Substitutions in a minibinder against a DUF2829 domain-containing protein

The target was a DUF2829 domain-containing protein from Rhizobiaceae, possibly one domain of it: MSAPIHCFEIPKDTWYATIAALRDDGWRLEKGGGLDHAWAVLERDGMRVEMEYDIWQEGEMVVAAADAAKLKACLPAAILVKLGLF

The starting binder had 72 residues: PRYRRKYDYSLEEVIEIVTRYIENFNEDDDVDGFLEALEEFMEENEDEDAEELAELRKLRAKIRELIRAKYA

Modelled complex:
Amino acid sequence: MSAPIHCFEIPKDTWYATIAALRDDGWRLEKGGGLDHAWAVLERDGMRVEMEYDIWQEGEMVVAAADAAKLKACLPAAILVKLGLF
Amino acid sequence: PRYRRKYDYSLEEVIEIVTRYIENFNEDDDVDGFLEALEEFMEENEDEDAEELAELRKLRAKIRELIRAKYA
Repeated sequence: MSAPIHCFEIPKDTWYATIAALRDDGWRLEKGGGLDHAWAVLERDGMRVEMEYDIWQEGEMVVAAADAAKLKACLPAAILVKLGLF
Repeated sequence: PRYRRKYDYSLEEVIEIVTRYIENFNEDDDVDGFLEALEEFMEENEDEDAEELAELRKLRAKIRELIRAKYA
């Protein structure tokens, strides 16, 4: 059993750039938010990426281990470096 | 939302939230939605400290300016 990918403390600009890169790669986006947070869910081919941004703790991204390789293939290398996922 | 939030915010905490939002503004932020949430908070707290509400009104004006710049 593999652990999910869980990125923490993602700066806001990187958080949004990740969402944009996935959307540009054809992922379906749902989003929302409030005063102190924003969230986004991206889905494609049964894969699911959960994105959350908290004004106090910064961004988070969660994806199941089964989807990790495909996610890494969908993201530009510059974003992978910023997420710590090389 | 899917996760628990911190406890109810004071006016002082919301002043800090809005200040951080302005300082870290990103072009992809939903500034219209943020303004709506801020206005709802201010309406729900209209009987609170007057000096802090006045500060929030100044910050709200800055948020409205960001909206204007976004659509310029």

All structures and binding outcomes here were computational predictions, not measurements.

Candidate 1 made the binder loop substitutions p.Arg2Val and p.Arg5Pro. Arg2 had rested on target Trp39 near the like-charged target Arg48, while Arg5 grazed target Asp36. The pair was predicted to weaken binding, so the starting design remained the baseline. The binder shifted, with Pro5 meeting target Leu35, Val2 holding no steady contact, and Arg20 leaving target Ile55 and Trp56. The losses may have outweighed the gains.

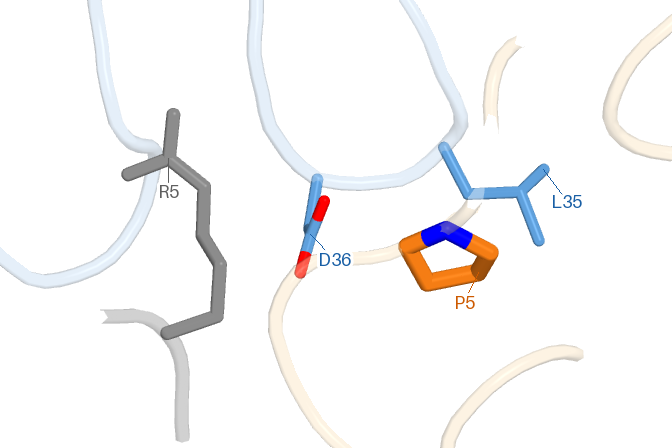
Substitution p.Arg5Pro near target Leu35 and Asp36, with the old binder overlaid on the new pose, the old side chain gray, the new one orange and target residues blue. Each close-up shows one of several predicted models, with close polar atoms joined by dashes; the description keeps to bonds found in a majority of the models.

Candidate 2 introduced p.Val18Ala in binder helix 1, where the valine had no steady target contact. Predicted binding weakened. Alanine made no contact either, and binder Arg20 lost its packing against target Ile55, but the contacts offered no clear explanation.

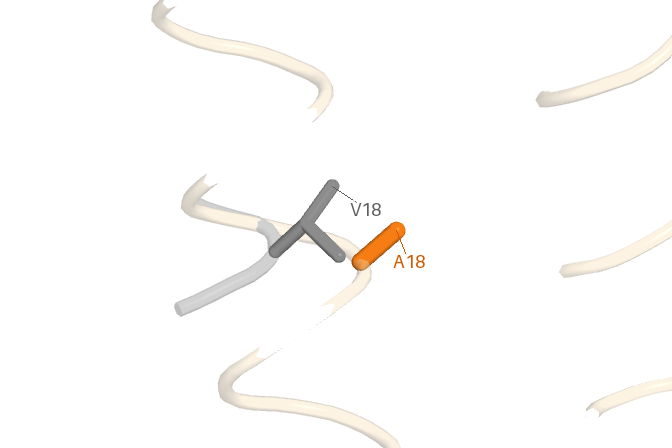
Substitution p.Val18Ala, with no target residue close enough to show.

In candidate 3, p.Asn26Trp replaced a binder loop residue that lay against target Lys12 and Tyr16 and hydrogen-bonded to target Asp13. This was predicted to weaken binding. The pose moved and tryptophan kept none of those contacts, suggesting that its large ring fitted the site poorly.

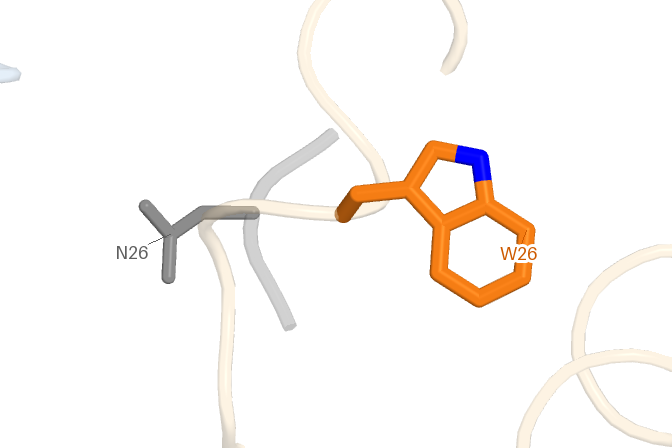
Substitution p.Asn26Trp, with the old binder overlaid on the new pose and no target residue nearby.

Candidate 4 carried p.Tyr21Phe in helix 1, where the binder's tyrosine only brushed target Lys12 and Ile55. Predicted binding was essentially unchanged, and the substitution was not kept. Phenylalanine still brushed Lys12, so the hydroxyl seemed to matter little in this pose.

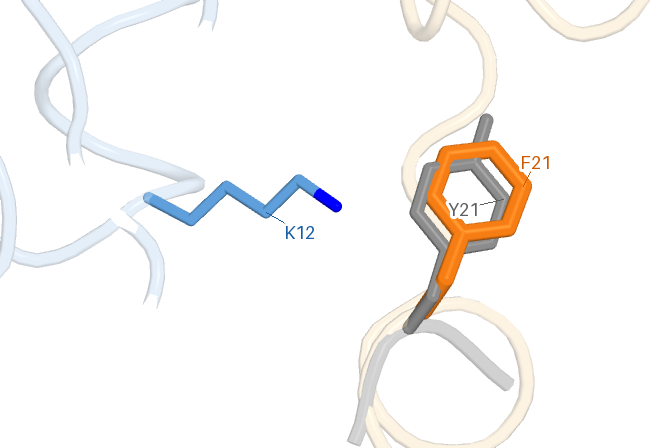
Substitution p.Tyr21Phe beside target Lys12.

Candidate 5 used p.Arg2Met to replace the binder arginine lying on target Trp39 near target Arg48. Binding was expected to stay about the same, and the baseline stood. Methionine preserved the Trp39 packing without a charge, implying that repulsion from Arg48 had cost little.

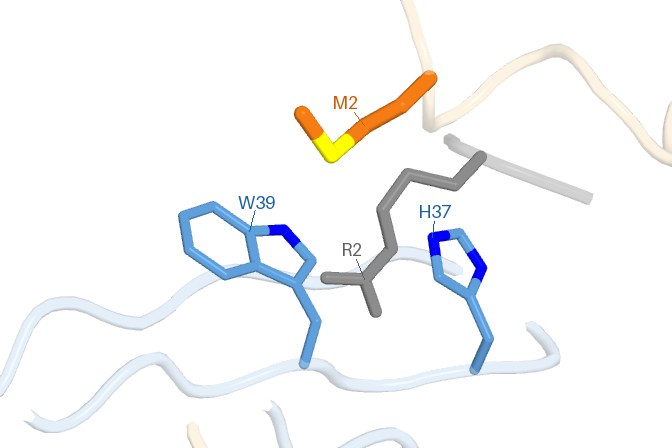
Substitution p.Arg2Met near target His37 and Trp39, with the old binder overlaid on the new pose.

Candidate 6 made p.Arg20Tyr in helix 1, where the arginine lay against target Ile55 and Trp56. The change was predicted to weaken binding. Tyrosine found no steady partner, perhaps because a rigid ring could not follow that surface as a long, flexible side chain could.

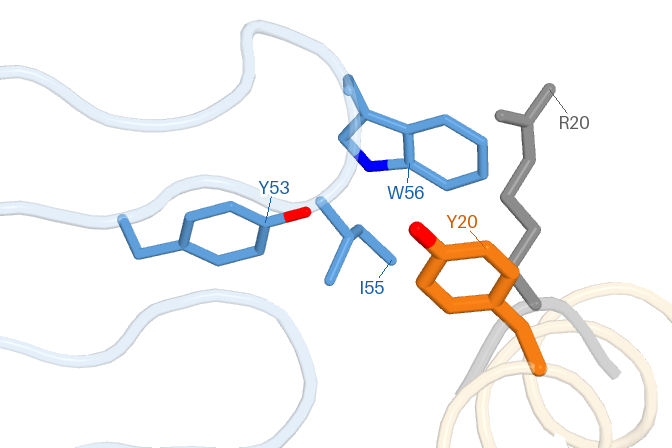
Substitution p.Arg20Tyr with target Tyr53, Ile55 and Trp56.

Candidate 7 combined p.Phe34Ala and p.Ala37Asp in binder helix 2, where both original residues touched target Leu35. Together they were predicted to strengthen binding, and they entered the baseline. In a shifted pose, Ala34 sat against target Gly34 and Leu35, and Asp37 hydrogen-bonded to the Leu35 backbone despite the nearby negative charge of target Asp36. Binder Val18 and Tyr21 also reached Leu35, and binder Asp30 bonded to the backbone of target Gly33. Removing the ring may have let this glycine-rich loop settle closer, although neither substitution was tested alone.

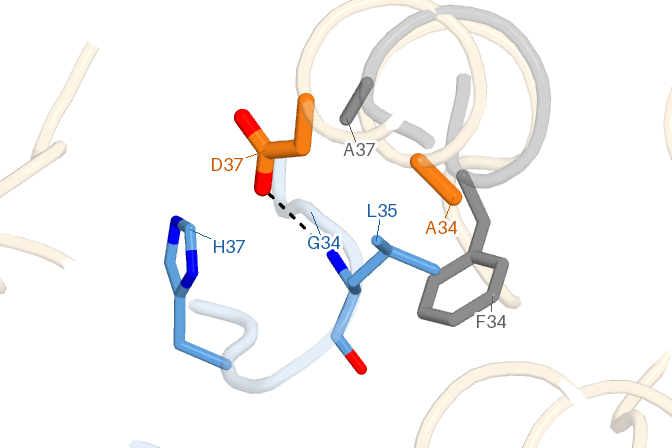
Substitutions p.Phe34Ala and p.Ala37Asp with target Gly34, Leu35 and His37.

Candidate 8 comprised p.Tyr3Leu, p.Tyr9Ile and p.Ile63Leu. In the binder's opening loop, Tyr3 had touched target His37 and Tyr9 had hydrogen-bonded to target Asp36 and Trp56, while Ile63 in helix 3 grazed target Leu35. Predicted binding weakened sharply. Leu3 met target Leu35 and Asp36, but Ile9 and Leu63 had no steady contacts. A plausible cause was that isoleucine's side chain could not replace the tyrosine's hydrogen bonds.

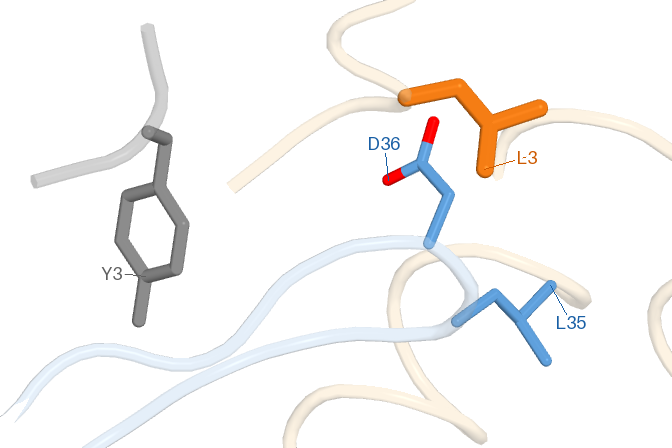
Substitution p.Tyr3Leu near target Leu35 and Asp36, with the old binder overlaid on the new pose.

Candidate 9 repeated p.Val18Ala, now that the binder's valine pressed against target Leu35. This time it was predicted to strengthen binding, and it was carried forward. Alanine only grazed Leu35, while binder Ile17 gained contact with target Asp36 and binder Asp37 with target Gly34. The smaller residue probably made room for the target loop, a benefit unavailable in the earlier pose, where position 18 did not touch it.

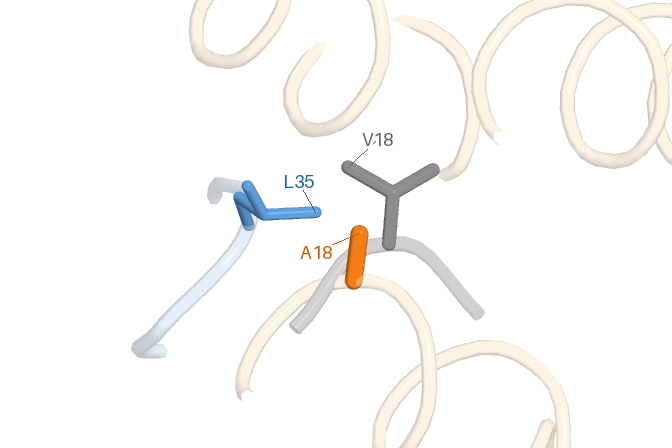
Substitution p.Val18Ala beside target Leu35.

Candidate 10 brought together p.Arg2Tyr, p.Asp29Ile and p.Gly33Asp. Binder Asp29, in a loop, had formed a salt bridge with target Lys12 and a hydrogen bond with target Tyr16. Binder Arg2 had skimmed target Glu52, and binder Gly33 the target's glycine-rich loop. The set was predicted to weaken binding greatly. Tyr2 still skimmed Glu52 and Asp33 bonded to the backbone of target Gly33, but Ile29 kept only packing against Tyr16. Losing both polar links at position 29 likely hurt.

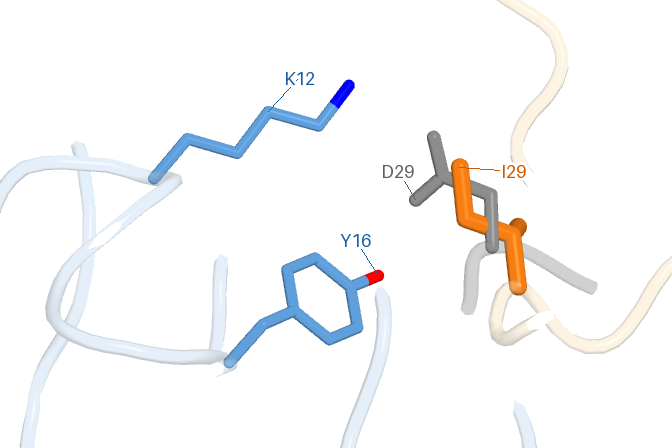
Substitution p.Asp29Ile with target Lys12 and Tyr16.

Candidate 11 carried p.Ile17Lys, p.Asn24Gln and p.Asp29Val. In helix 1, Ile17 had nestled against target Leu35, Asp36 and Trp56, and Asn24 had made a backbone hydrogen bond to target Lys12. Binder Asp29 had held target Lys12 and Tyr16. Computed binding was far weaker. No reliable pose emerged, so contacts could not explain the result, though placing a charge in a largely hydrophobic patch and removing a salt bridge were both suspects.

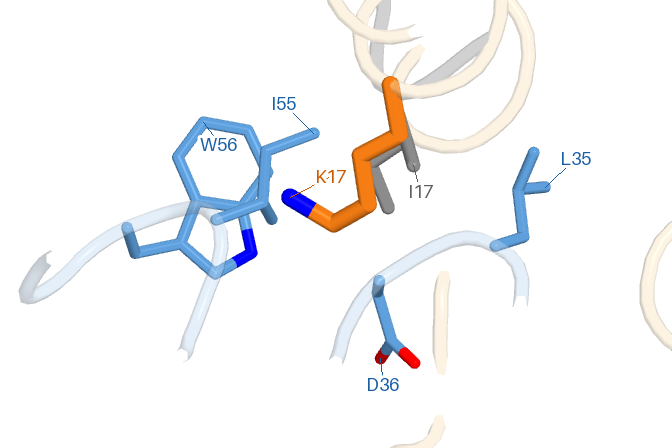
Substitution p.Ile17Lys overlaid on the earlier pose, with target Leu35, Asp36, Ile55 and Trp56.

In candidate 12, p.Asp37Thr replaced the binder aspartate that touched target Gly34 and bonded to the backbone of target Leu35. It was predicted to weaken binding. Threonine retained only packing against Leu35, suggesting that aspartate's hydrogen bond and fit were worth more than relief from the like charge of target Asp36.

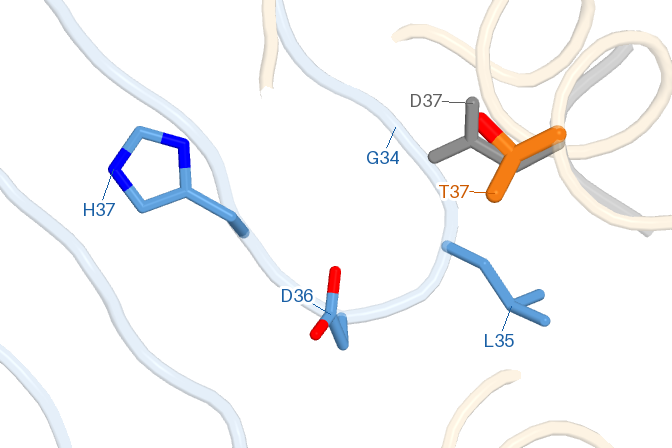
Substitution p.Asp37Thr with target Gly34, Leu35, Asp36 and His37.

Candidate 13 paired p.Glu16Ala in helix 1 with p.Leu38Met in helix 2, at positions touching target Trp56 and Leu35, respectively. Weaker binding was predicted. Methionine still met Leu35, but alanine lost Trp56, and binder Asn26 let go of target Lys12 and Asp13. A new salt bridge between binder Asp28 and target Lys31 apparently did not compensate.

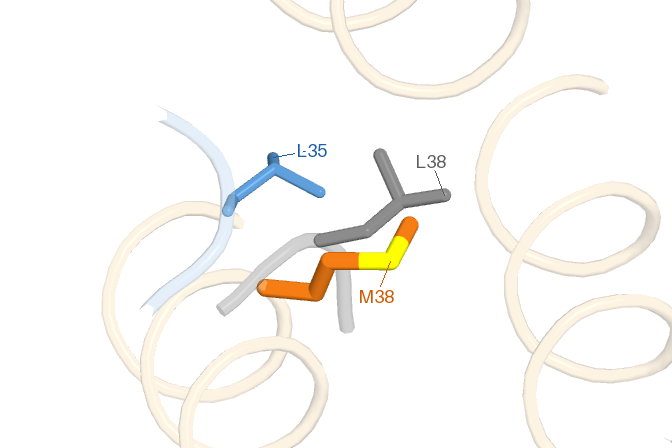
Substitution p.Leu38Met beside target Leu35.

Candidate 14 applied p.Asn26Trp to the current baseline, whose asparagine still engaged target Lys12, Asp13 and Tyr16. Predicted binding again weakened. Tryptophan now touched all three but lacked the hydrogen bond to Asp13, and binder Asn24 lost its backbone bond to Lys12. The ring's bulk may have disturbed its neighbours.

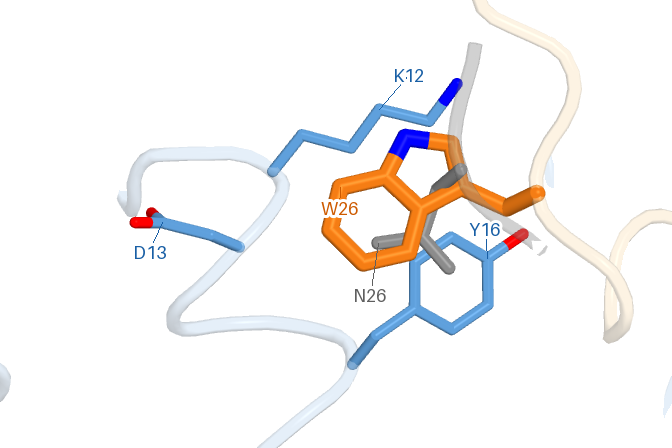
Substitution p.Asn26Trp with target Lys12, Asp13 and Tyr16.

Candidate 15 combined p.Val14Ala, p.Ile17Tyr and p.Phe41Tyr. All three binder residues had touched target Leu35, Val14 only faintly, and Ile17 also met target Asp36 and Trp56. The combination was predicted to weaken binding substantially. Tyr17 touched target Leu35 and Ile55 and hydrogen-bonded to Trp56, but Ala14 and Tyr41 had no steady contacts. Thinner hydrophobic cover around Leu35 may have been responsible.

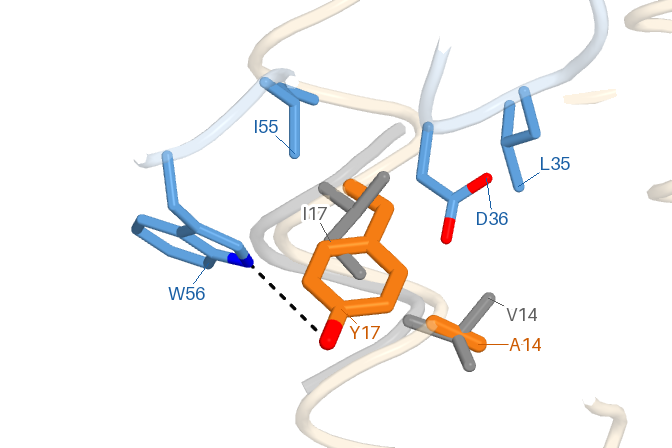
Substitutions p.Ile17Tyr and p.Val14Ala with target Leu35, Asp36, Ile55 and Trp56.

Candidate 16 altered binder loops through p.Asp8Gly, p.Asn26His and p.Glu46Lys. Only Asn26 had steady contacts, with target Lys12, Asp13 and Tyr16. The set was predicted to strengthen binding and became the baseline. Histidine lay against Lys12 and Tyr16 without the Asp13 bond, while Gly8 and Lys46 stayed off the interface. A compact ring may have suited the site better than tryptophan, but the contacts did not explain the gain or single out a substitution.

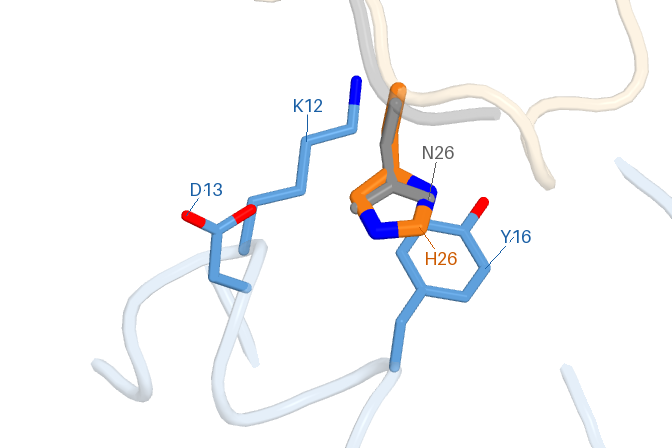
Substitution p.Asn26His with target Lys12, Asp13 and Tyr16.

Candidate 17 contained p.Tyr3Phe, p.Ile17Glu and p.Asp30Glu. Binder Tyr3 had touched target His37, Ile17 had met target Leu35, Asp36 and Trp56, and binder Asp30 had bonded to the backbone of target Gly33. Modelled binding weakened greatly. As the pose shifted, Phe3 moved to Leu35 and Asp36, Glu17 kept only Trp56, and Glu30 touched target Gly32 and Gly33 without the bond. An acid at position 17 was probably a poor neighbour for target Leu35 and Asp36.

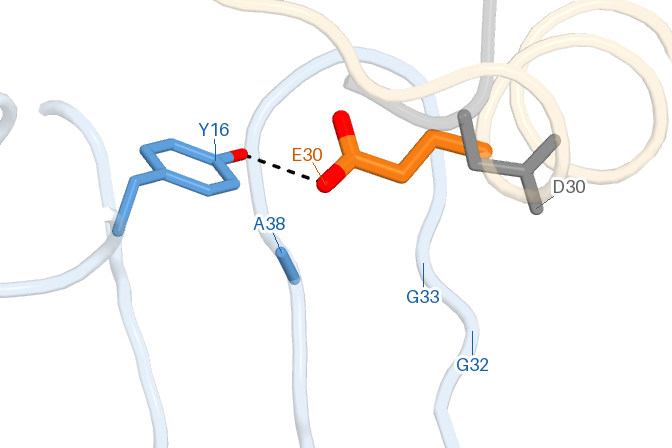
Substitution p.Asp30Glu with target Tyr16, Gly32, Gly33 and Ala38.

Candidate 18 made p.Asp29Glu, p.Ala34Val and p.Asp37Arg. Binder Asp29 had held target Lys12 and Tyr16, while binder Ala34 touched target Leu35 and Asp37 bonded to its backbone. Much weaker binding was predicted. In an altered pose, Val34 met target Gly34 and Leu35, and Glu29 and Arg37 formed salt bridges with target Lys12 and Asp36, respectively. Charge pairing apparently could not make up for the lost hydrogen bonds to Tyr16 and the Leu35 backbone.

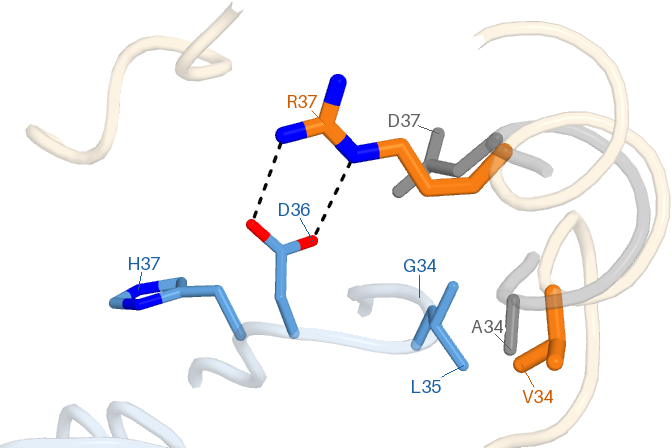
Substitutions p.Asp37Arg and p.Ala34Val with target Gly34, Leu35, Asp36 and His37.

Candidate 19 introduced p.Ala18Val and p.Ala34Leu, where binder Ala18 had grazed target Leu35 and Ala34 had rested against it. The pair was predicted to weaken binding severely. Val18 still only grazed Leu35 and Leu34 reached target Gly34 as well, but helix 1 lost contacts with target Asp36, Ile55 and Trp56. The added bulk may have kept the target loop from seating closely.

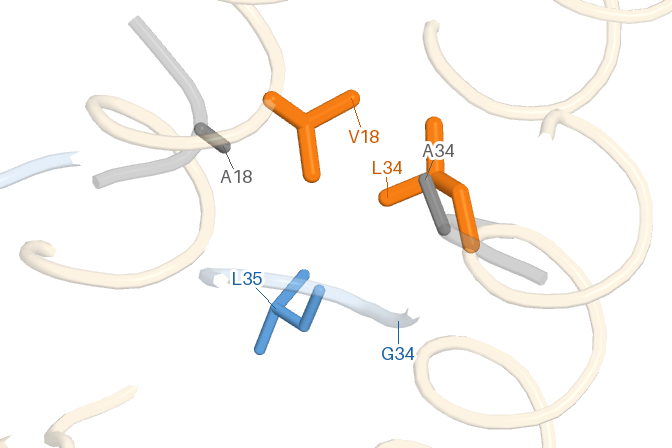
Substitutions p.Ala34Leu and p.Ala18Val with target Gly34 and Leu35.

The best design overall was candidate 16, predicted to bind far more strongly than the start. It carried p.Asp8Gly, p.Val18Ala, p.Asn26His, p.Phe34Ala, p.Ala37Asp and p.Glu46Lys: PRYRRKYGYSLEEVIEIATRYIENFHEDDDVDGALEDLEEFMEENKDEDAEELAELRKLRAKIRELIRAKYA

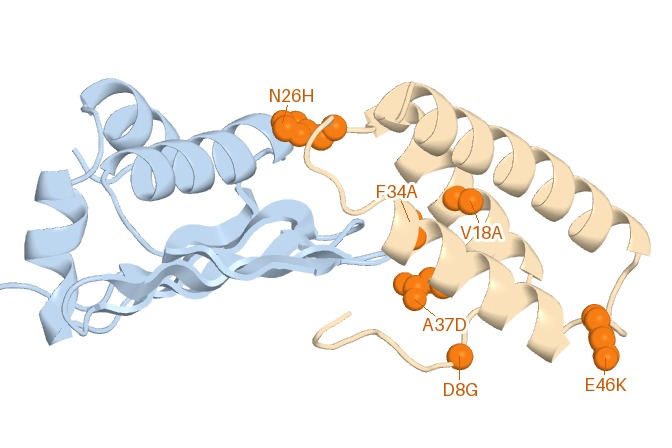
The final complex, with the target pale blue, the binder pale orange and side chains that differ from the start as orange spheres.

The predictions favored a binder that surrounded target Leu35 while leaving room for its glycine-rich loop. That meant alanines at binder positions 18 and 34, hydrophobic packing from Ile17, Tyr21 and Leu38, and aspartates at 30 and 37 to hydrogen-bond to the target backbone. Alanine at 18 helped only after the helix 2 substitutions had shifted the pose.

Around that centre, the predictions favored binder Tyr9 bonding to target Asp36, the long side chains of binder Glu16 and Arg20 against target Trp56, and binder Asp29 linking target Lys12 and Tyr16, with a modestly sized residue such as histidine at 26. They disfavored tryptophan at binder position 26, tyrosine at 20 and threonine at 37. On the less direct evidence of combined substitutions, they also argued against a charge at 17, extra bulk at 34, and aliphatic side chains at 9 or 29.